# A helical minibinder against a Bacteroidales nucleotidyltransferase domain

A phenylalanine on a β-strand sat at the heart of the site, with an acidic helix to one side and a stretch of loop and short helices to the other. The target was a nucleotidyltransferase domain-containing protein from Bacteroidales, and a 78-residue minibinder met it with its second and third helices.

Target sequence: MKVDYQTMLELIKQNVHEVDAAAQVWLYGSRARGEAHDDSDWDVLVLSPKEKLTFKEEEQFMDHICDVIVKTGQAIQLFAYGMKDWHSRHSITPFYQNVQSEAILL

Starting binder: FKKEFEERYKGYGKKVQNKLANKFLEEARKQLKPTWKELVDMLGELGGENVKKAIKKAWRDMKKFEEEVLELIDELQQ

Folding the sequences together gives this model.
């Protein structure tokens, strides 16, 4: 099934907000850079206003997004973090630095 | 991973160990993308429930590894 860019972003955002309506949803990777192909995956970062997420809390976001993956046939890579944890423990990683340089708030 | 990393690299300086640990995490993240793409491509063959199960397994393995690497990095900064 082919889903247009804006429809896909709305599905991702809605799915995340079903778990936590206060969470920020960020797009990064080739689709954020405008370099995506039709078969490119969707790189999504979720930042919860909680200081740090438990593994179970992170898994809730992943469980919900899996339904979107199956429904659309689109590969969505989602990682969720607490906002303070993201900006502290993760800030020294190449992943954080790359995401911070290109991420677009949805 | 942490035990093996510490045993193998204990003779290196903490700055070098930190860079190696981050490199291993980045390589694991890069491997995850093609794995997910392959699983999604198998939707018709495996069915939605099997694909969701496999994706969640790969995600869990990645998250466990990430946590081990971050703990190691935190200890190296002590």
């Amino acid at each position: 099934m082919k889903v247009d860019y804006q429809t896909m972003l709305e599905l991702i955002k809605q799915n995340v907000h079903e778990v936590d309506a206060a969470a920020q949803v960020w797009l990064y990777g080739s689709r954020a850079r405008g370099e995506a192909h039709d078969d490119s995956d969707w790189d999504v970062l979720v930042l919860s206003p909680k200081e740090k997420l438990t593994f179970k809390e992170e898994e809730q976001f992943m469980d919900h997004i899996c339904d979107v993956i199956v429904k659309t046939g689109q590969a969505i890579q989602l990682f969720a973090y607490g906002m303070k944890d993201w900006h502290s423990r993760h800030s020294i990683t190449p992943f954080y630095q790359n995401v911070q340089s290109e991420a677009i708030l949805l | 991973f942490k035990k093996e990393f510490e045993e193998r690299y204990k003779g290196y300086g903490k700055k070098v160990q930190n860079k190696l640990a981050n490199k291993f995490l980045e390589e694991a993240r890069k491997q995850l993308k093609p794995t997910w793409k392959e699983l999604v491509d198998m939707l018709g063959e495996l069915g939605g429930e099997n694909v969701k199960k496999a994706i969640k397994k790969a995600w869990r393995d990645m998250k466990k590894f990430e946590e081990e690497v971050l703990e190691l990095i935190d200890e190296l900064q002590q």

Nothing here was measured: the structures were predicted, and each ranking reflects how a model judged that variant's interface. Every trial was made on the best design so far, the parent, and its swaps were kept only if it ranked higher.

## 1. W36I

The swap W36I ranked higher than the starting design and became the parent. In helix 2, Trp36 had lain against the target's Met62, Ile76 and Gln77, whereas isoleucine touched Ala75 and Gln77. New hydrogen bonds ran from the binder's Lys33 backbone to target Gln77, and from its Arg29 to target Tyr81. The smaller side chain may have let the helix settle better along the strand.

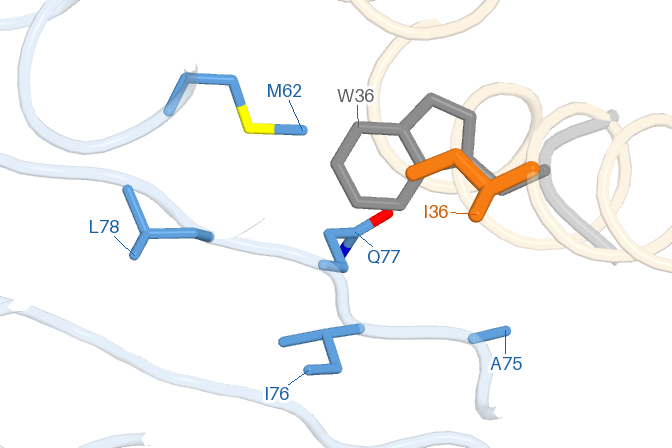
W36I near target Met62, Ala75, Ile76 and Gln77, with the old side chain gray, the new one orange and target residues blue. Here and below, any dashes link polar atoms that lie close in one sampled model; the discussion ignores those that don't recur across predictions.

## 2. L43I and R60P

Together, L43I and R60P ranked lower than the parent. Leu43 had rested on target Val70, which isoleucine only grazed. In helix 3, proline kept the contact with target Phe55 but gave up Arg60's salt bridge to target Glu59. Proline also lacks the amide hydrogen a helix relies on, making it the likelier culprit, though neither swap was tried alone.

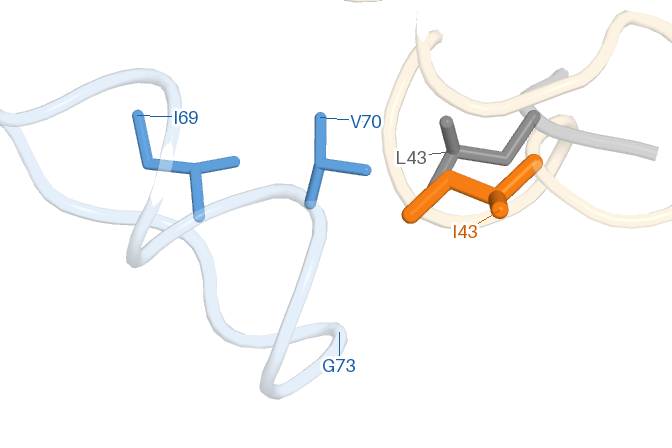
L43I beside target Ile69, Val70 and Gly73.

## 3. R29K and E67S

Pairing R29K with E67S left the ranking about unchanged. Lys29 lay against the target's Phe79 and Phe95 without arginine's hydrogen bond to Tyr81, and Ser67 lost the salt bridge to target Arg89. Neither polar link appeared essential.

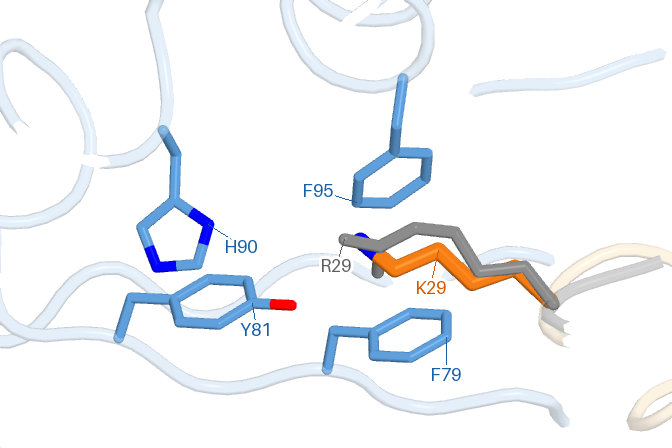
R29K among target Phe79, Tyr81, His90 and Phe95.

## 4. L32M and K56L

The variant with L32M and K56L ranked about level with the parent. Leu32 had covered target Gln77 and Phe79, while methionine merely brushed the former. Leu56 traded a salt bridge to target Asp63 for packing across Met62, Asp63 and Cys66. Gains and losses may have cancelled.

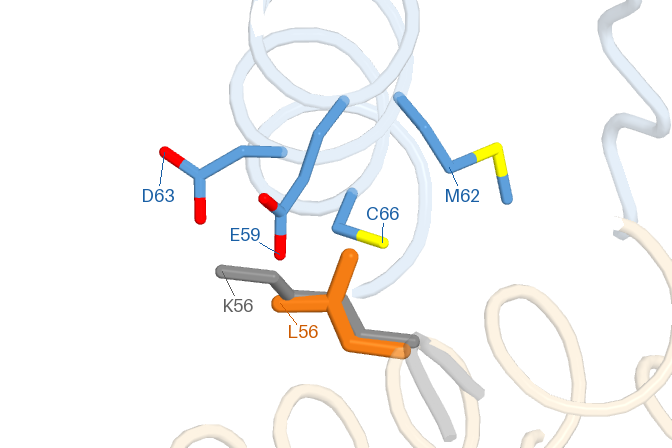
K56L facing target Met62, Asp63 and Cys66.

## 5. I73L

On its own, I73L made no real difference to the ranking. Near the end of helix 3, leucine settled against the target's loop residue Ile92, which isoleucine had scarcely reached. The closer hydrophobic fit was evidently not enough in this parent.

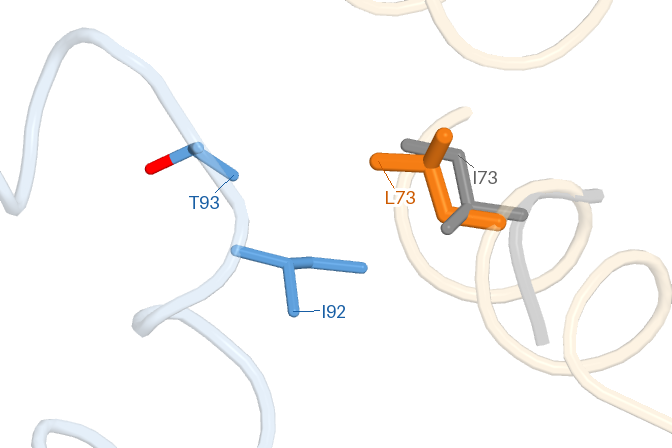
I73L next to target Ile92 and Thr93.

## 6. K56H and K63M

With K56H and K63M, the design ranked much as before. His56 hydrogen-bonded to target Glu59 and Asp63 in place of a salt bridge. Met63 stayed on target Phe55 and Phe79 but could not pair with Glu58. The packing of lysine's aliphatic stem was apparently replaceable, and its charge dispensable.

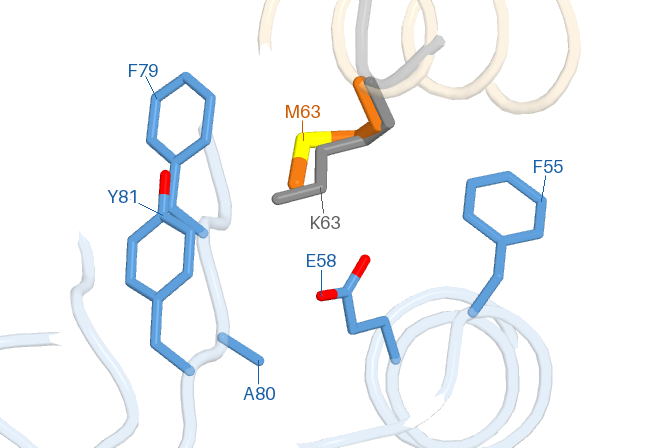
K63M with target Phe55, Glu58 and Phe79.

## 7. E26A and L70G

Combining E26A and L70G ranked lower. Glu26 had lain on target Pro94 and Phe95, hydrogen-bonding to the latter's backbone, and Leu70 had leaned on target Arg89. Neither replacement held a lasting contact. Both helices thus lost purchase on the same end of the site, and glycine may also have loosened helix 3, but the two swaps' shares could not be separated.

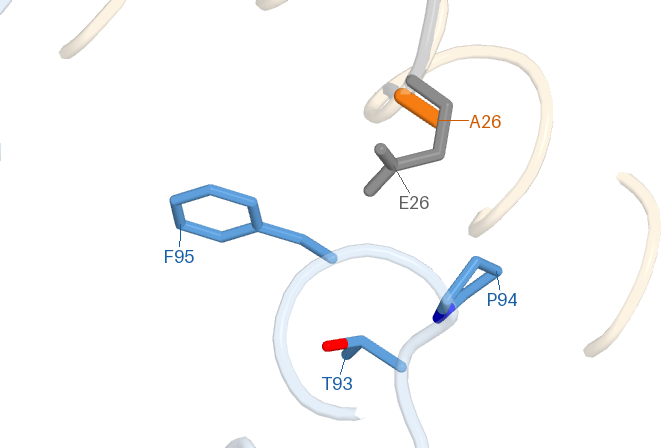
E26A opposite target Thr93, Pro94 and Phe95.

## 8. K56N

K56N ranked about the same as the parent. Asparagine replaced the salt bridge to target Asp63 with a hydrogen bond, and the other contacts held. This single swap showed more directly that position 56 could do without a positive charge.

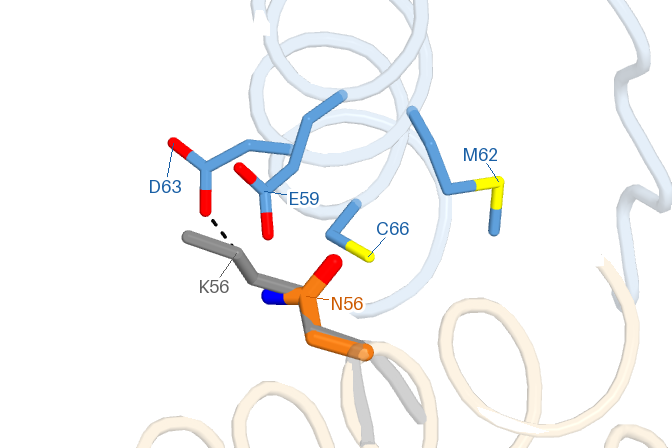
K56N near target Glu59, Asp63 and Cys66.

## 9. L43M and Q77Y

The ranking held steady with L43M and Q77Y. Methionine took over leucine's hydrophobic contact with target Val70. At the binder's C-terminal end, Tyr77 only skimmed target Ile92, as glutamine had, so the ring found little extra surface to cover.

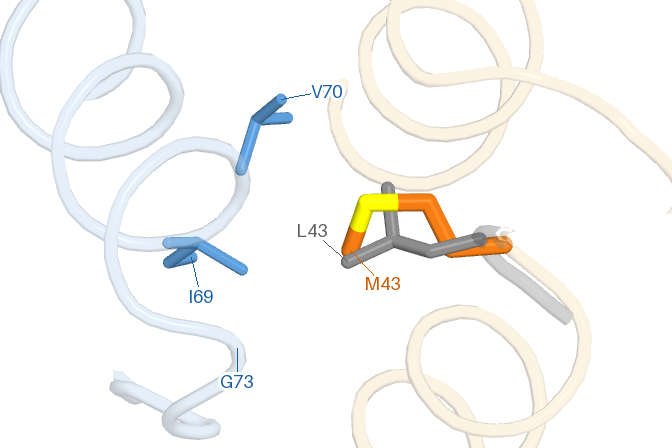
L43M alongside target Ile69, Val70 and Gly73.

## 10. K52T and K56E

K52T with K56E came out roughly even with the parent. Thr52 stayed on target Cys66 but lost the salt bridges to Asp63 and Asp67, and Glu56 placed a negative charge close to target Asp63. These contacts looked unfavorable and did not explain the tie, although solvent may screen charges here.

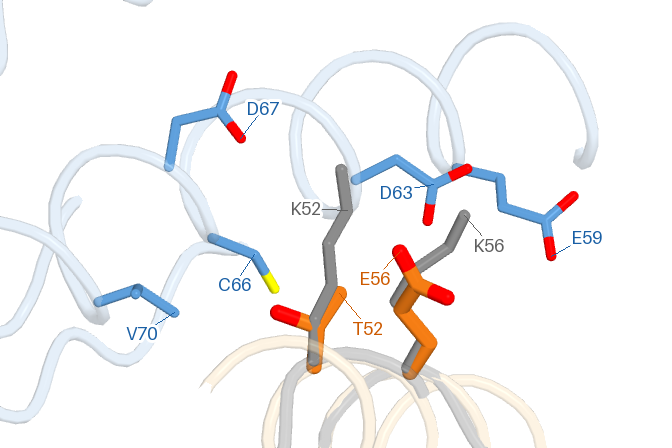
K52T and K56E across from target Asp63, Cys66 and Asp67.

## 11. N22E and L43Q

Swapping in N22E and L43Q hardly moved the ranking. Glu22 sat on target Pro94, as asparagine had. Gln43 remained against target Val70 and added a hydrogen bond to its backbone, suggesting that a polar side chain could serve if it preserved the packing.

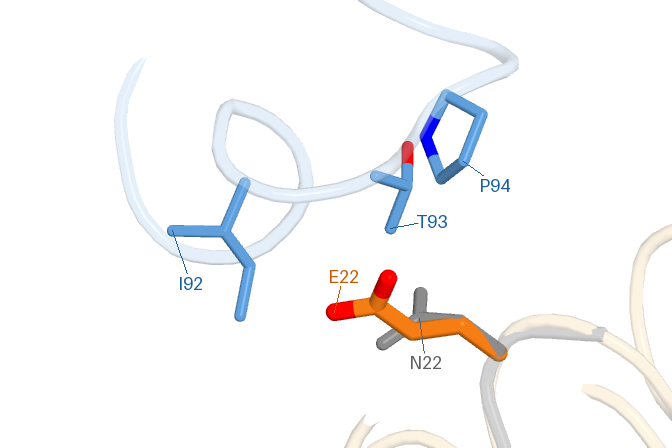
N22E by target Ile92, Thr93 and Pro94.

## 12. G48P

G48P ranked on a par with the parent. The proline ring met target Val70, which glycine had barely approached. Position 48 lay at the beginning of helix 3, where backbone amides have no helical partner, and that probably explains why proline was tolerated.

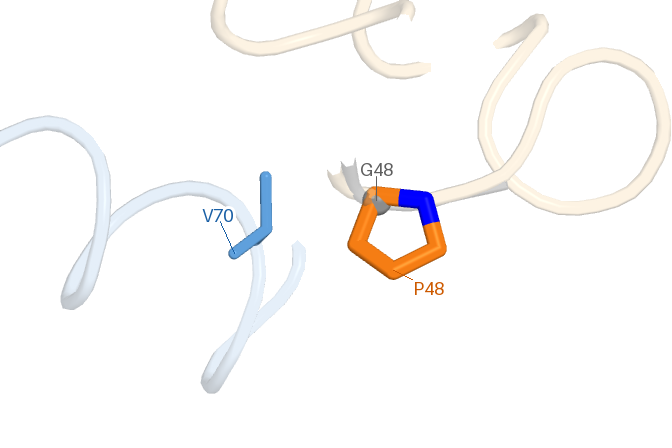
G48P beside target Val70.

## 13. N18I and M62F

The pair N18I and M62F ranked higher, and both swaps passed into the new parent. Ile18, like asparagine, made only glancing contact with target Ile92. Phe62 took methionine's place against target Phe79, and the binder's Asn22 gained a hydrogen bond to the backbone of target Ile92. Packing between two aromatic rings is an attractive explanation, but isoleucine also suits a helix better than asparagine, and no variant separated the two.

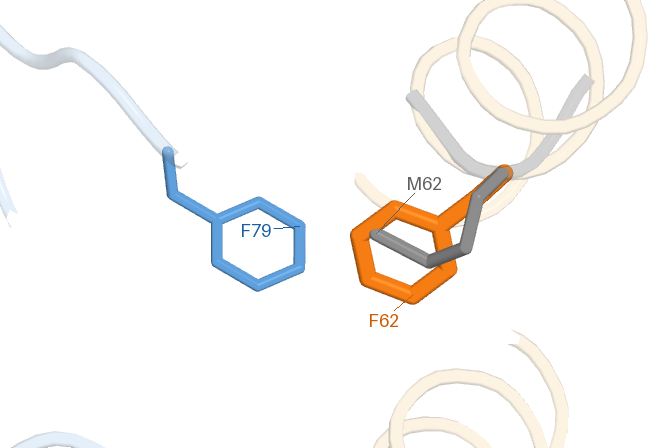
M62F with target Phe79.

## 14. E67N

Against the new parent, E67N ranked about equal. The shorter, neutral asparagine lost the salt bridge to target Arg89 and hardly reached that residue. As in trial 3, this ion pair seemed to contribute little.

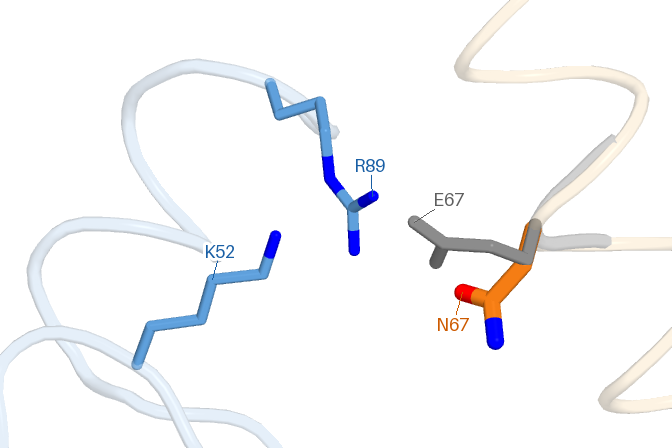
E67N near the target's Lys52 and Arg89.

## 15. E67Y

E67Y also left the ranking essentially where it was. Tyrosine found no stable partner on the target, and the binder's Asn22 lost its hydrogen bond to target Ile92. Position 67 appeared indifferent to both size and charge.

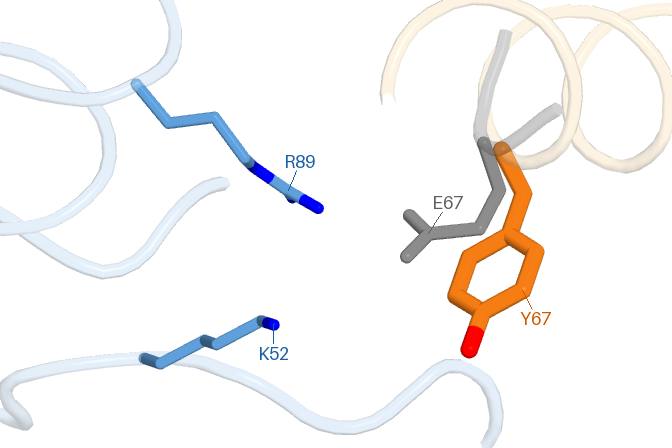
E67Y near the target's Lys52 and Arg89.

## 16. K52L

The K52L variant ranked alongside the parent. Leucine kept lysine's contacts with target Cys66 and Val70 while giving up the salt bridge to Asp67. The binder's Ile55 came away from target Cys66 and Ile69, but its Val40 picked up Ile69, perhaps in compensation.

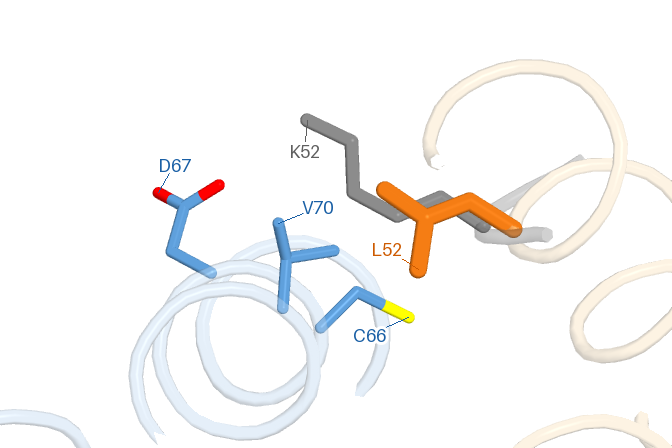
K52L facing target Cys66, Asp67 and Val70.

## 17. E6R and I73L

Made together, E6R and I73L ranked higher and gave the next parent. Position 6, in helix 1, had no persistent target contact before or after. Leu73 lay against target Ile92, as isoleucine by now did too, and the binder's Gln77 joined it there.

Since I73L alone had been neutral in trial 5, either leucine suited this parent better or Arg6 helped indirectly, perhaps through the binder's fold or its net charge near an acidic surface. The contacts did not settle the question.

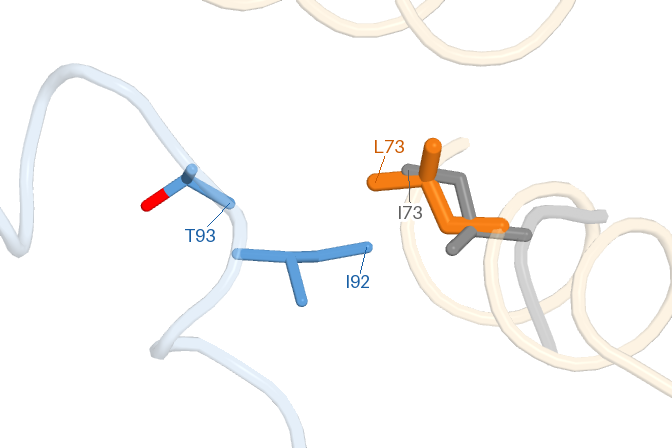
I73L beside target Ile92 and Thr93.

## 18. N22L and R60K

N22L plus R60K ranked neither clearly higher nor lower. Leu22 exchanged a hydrogen bond to the target backbone for broader packing over the target's Ile92, Thr93 and Pro94. Lys60 preserved both of arginine's roles, lying on target Phe55 and pairing with Glu59.

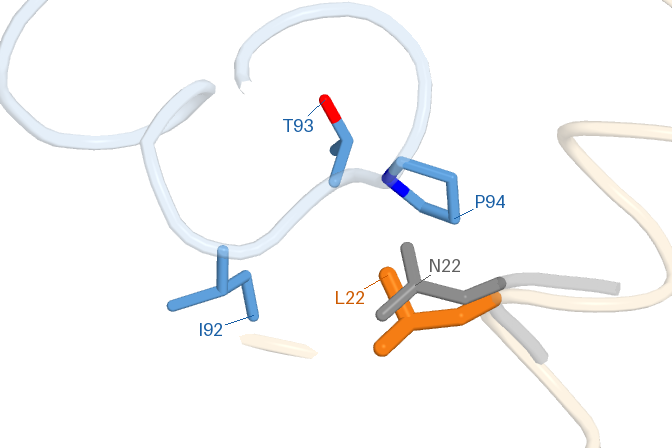
N22L with target Ile92, Thr93 and Pro94.

## 19. K52R

K52R brought no appreciable change in rank. Arginine bridged target Asp63 as well as Asp67 and hydrogen-bonded to the Asp63 backbone, but left target Val70. Adding polar contacts here seemed to matter as little as removing them had.

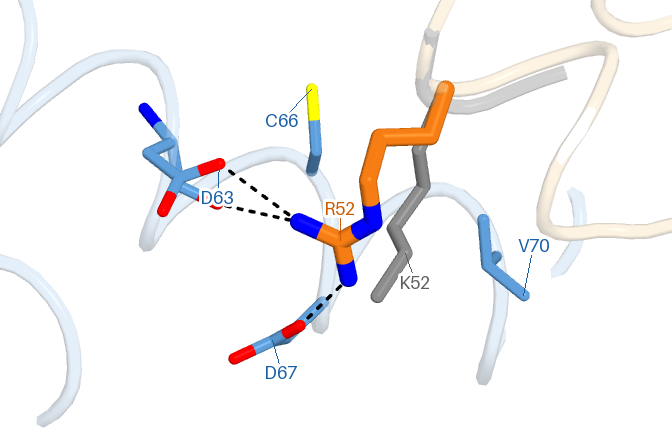
K52R among target Asp63, Cys66, Asp67 and Val70.

## The final design and what the target wants

The best design came from trial 17. It carried E6R, N18I, W36I, M62F and I73L, and ranked far higher than the start, with a confidently predicted interface.

Final binder: FKKEFRERYKGYGKKVQIKLANKFLEEARKQLKPTIKELVDMLGELGGENVKKAIKKAWRDFKKFEEEVLELLDELQQ

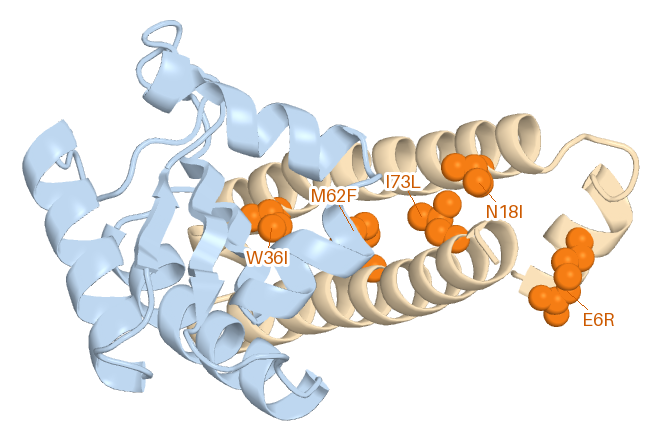
The whole final complex, with the target pale blue, the binder pale orange and the side chains that differ from the start as orange spheres.

The predictions favored a binder that fitted closely around the target's strand from Ala75 to Phe79. At binder position 36, compact isoleucine was preferred to tryptophan, the only gain traced to a single swap. The binder's Arg29, Leu32 and Phe62 surrounded target Phe79, although the phenylalanine's benefit was seen only together with Ile18. Binder Trp59 lay against the acidic helix and hydrogen-bonded to the backbone of target Leu78, while binder Lys33 paired with target Asp43; neither was varied, so their importance is inferred from structure alone.

At the ends of the site, the models favored side chains long enough to keep packing: Glu26 on target Pro94, Leu70 on target Arg89 and His90, Leu73 on target Ile92, and leucine, methionine or glutamine at position 43 on target Val70. The salt bridges from binder positions 52, 56, 63 and 67 could be traded with little effect on predicted binding.

The changes to avoid, each seen only within its pair, were trimming positions 26 and 70 to alanine and glycine, and combining a β-branched residue at 43 with a mid-helix proline at 60. Overall, the predictions favored intact helices and well-fitted packing over additional charge pairs.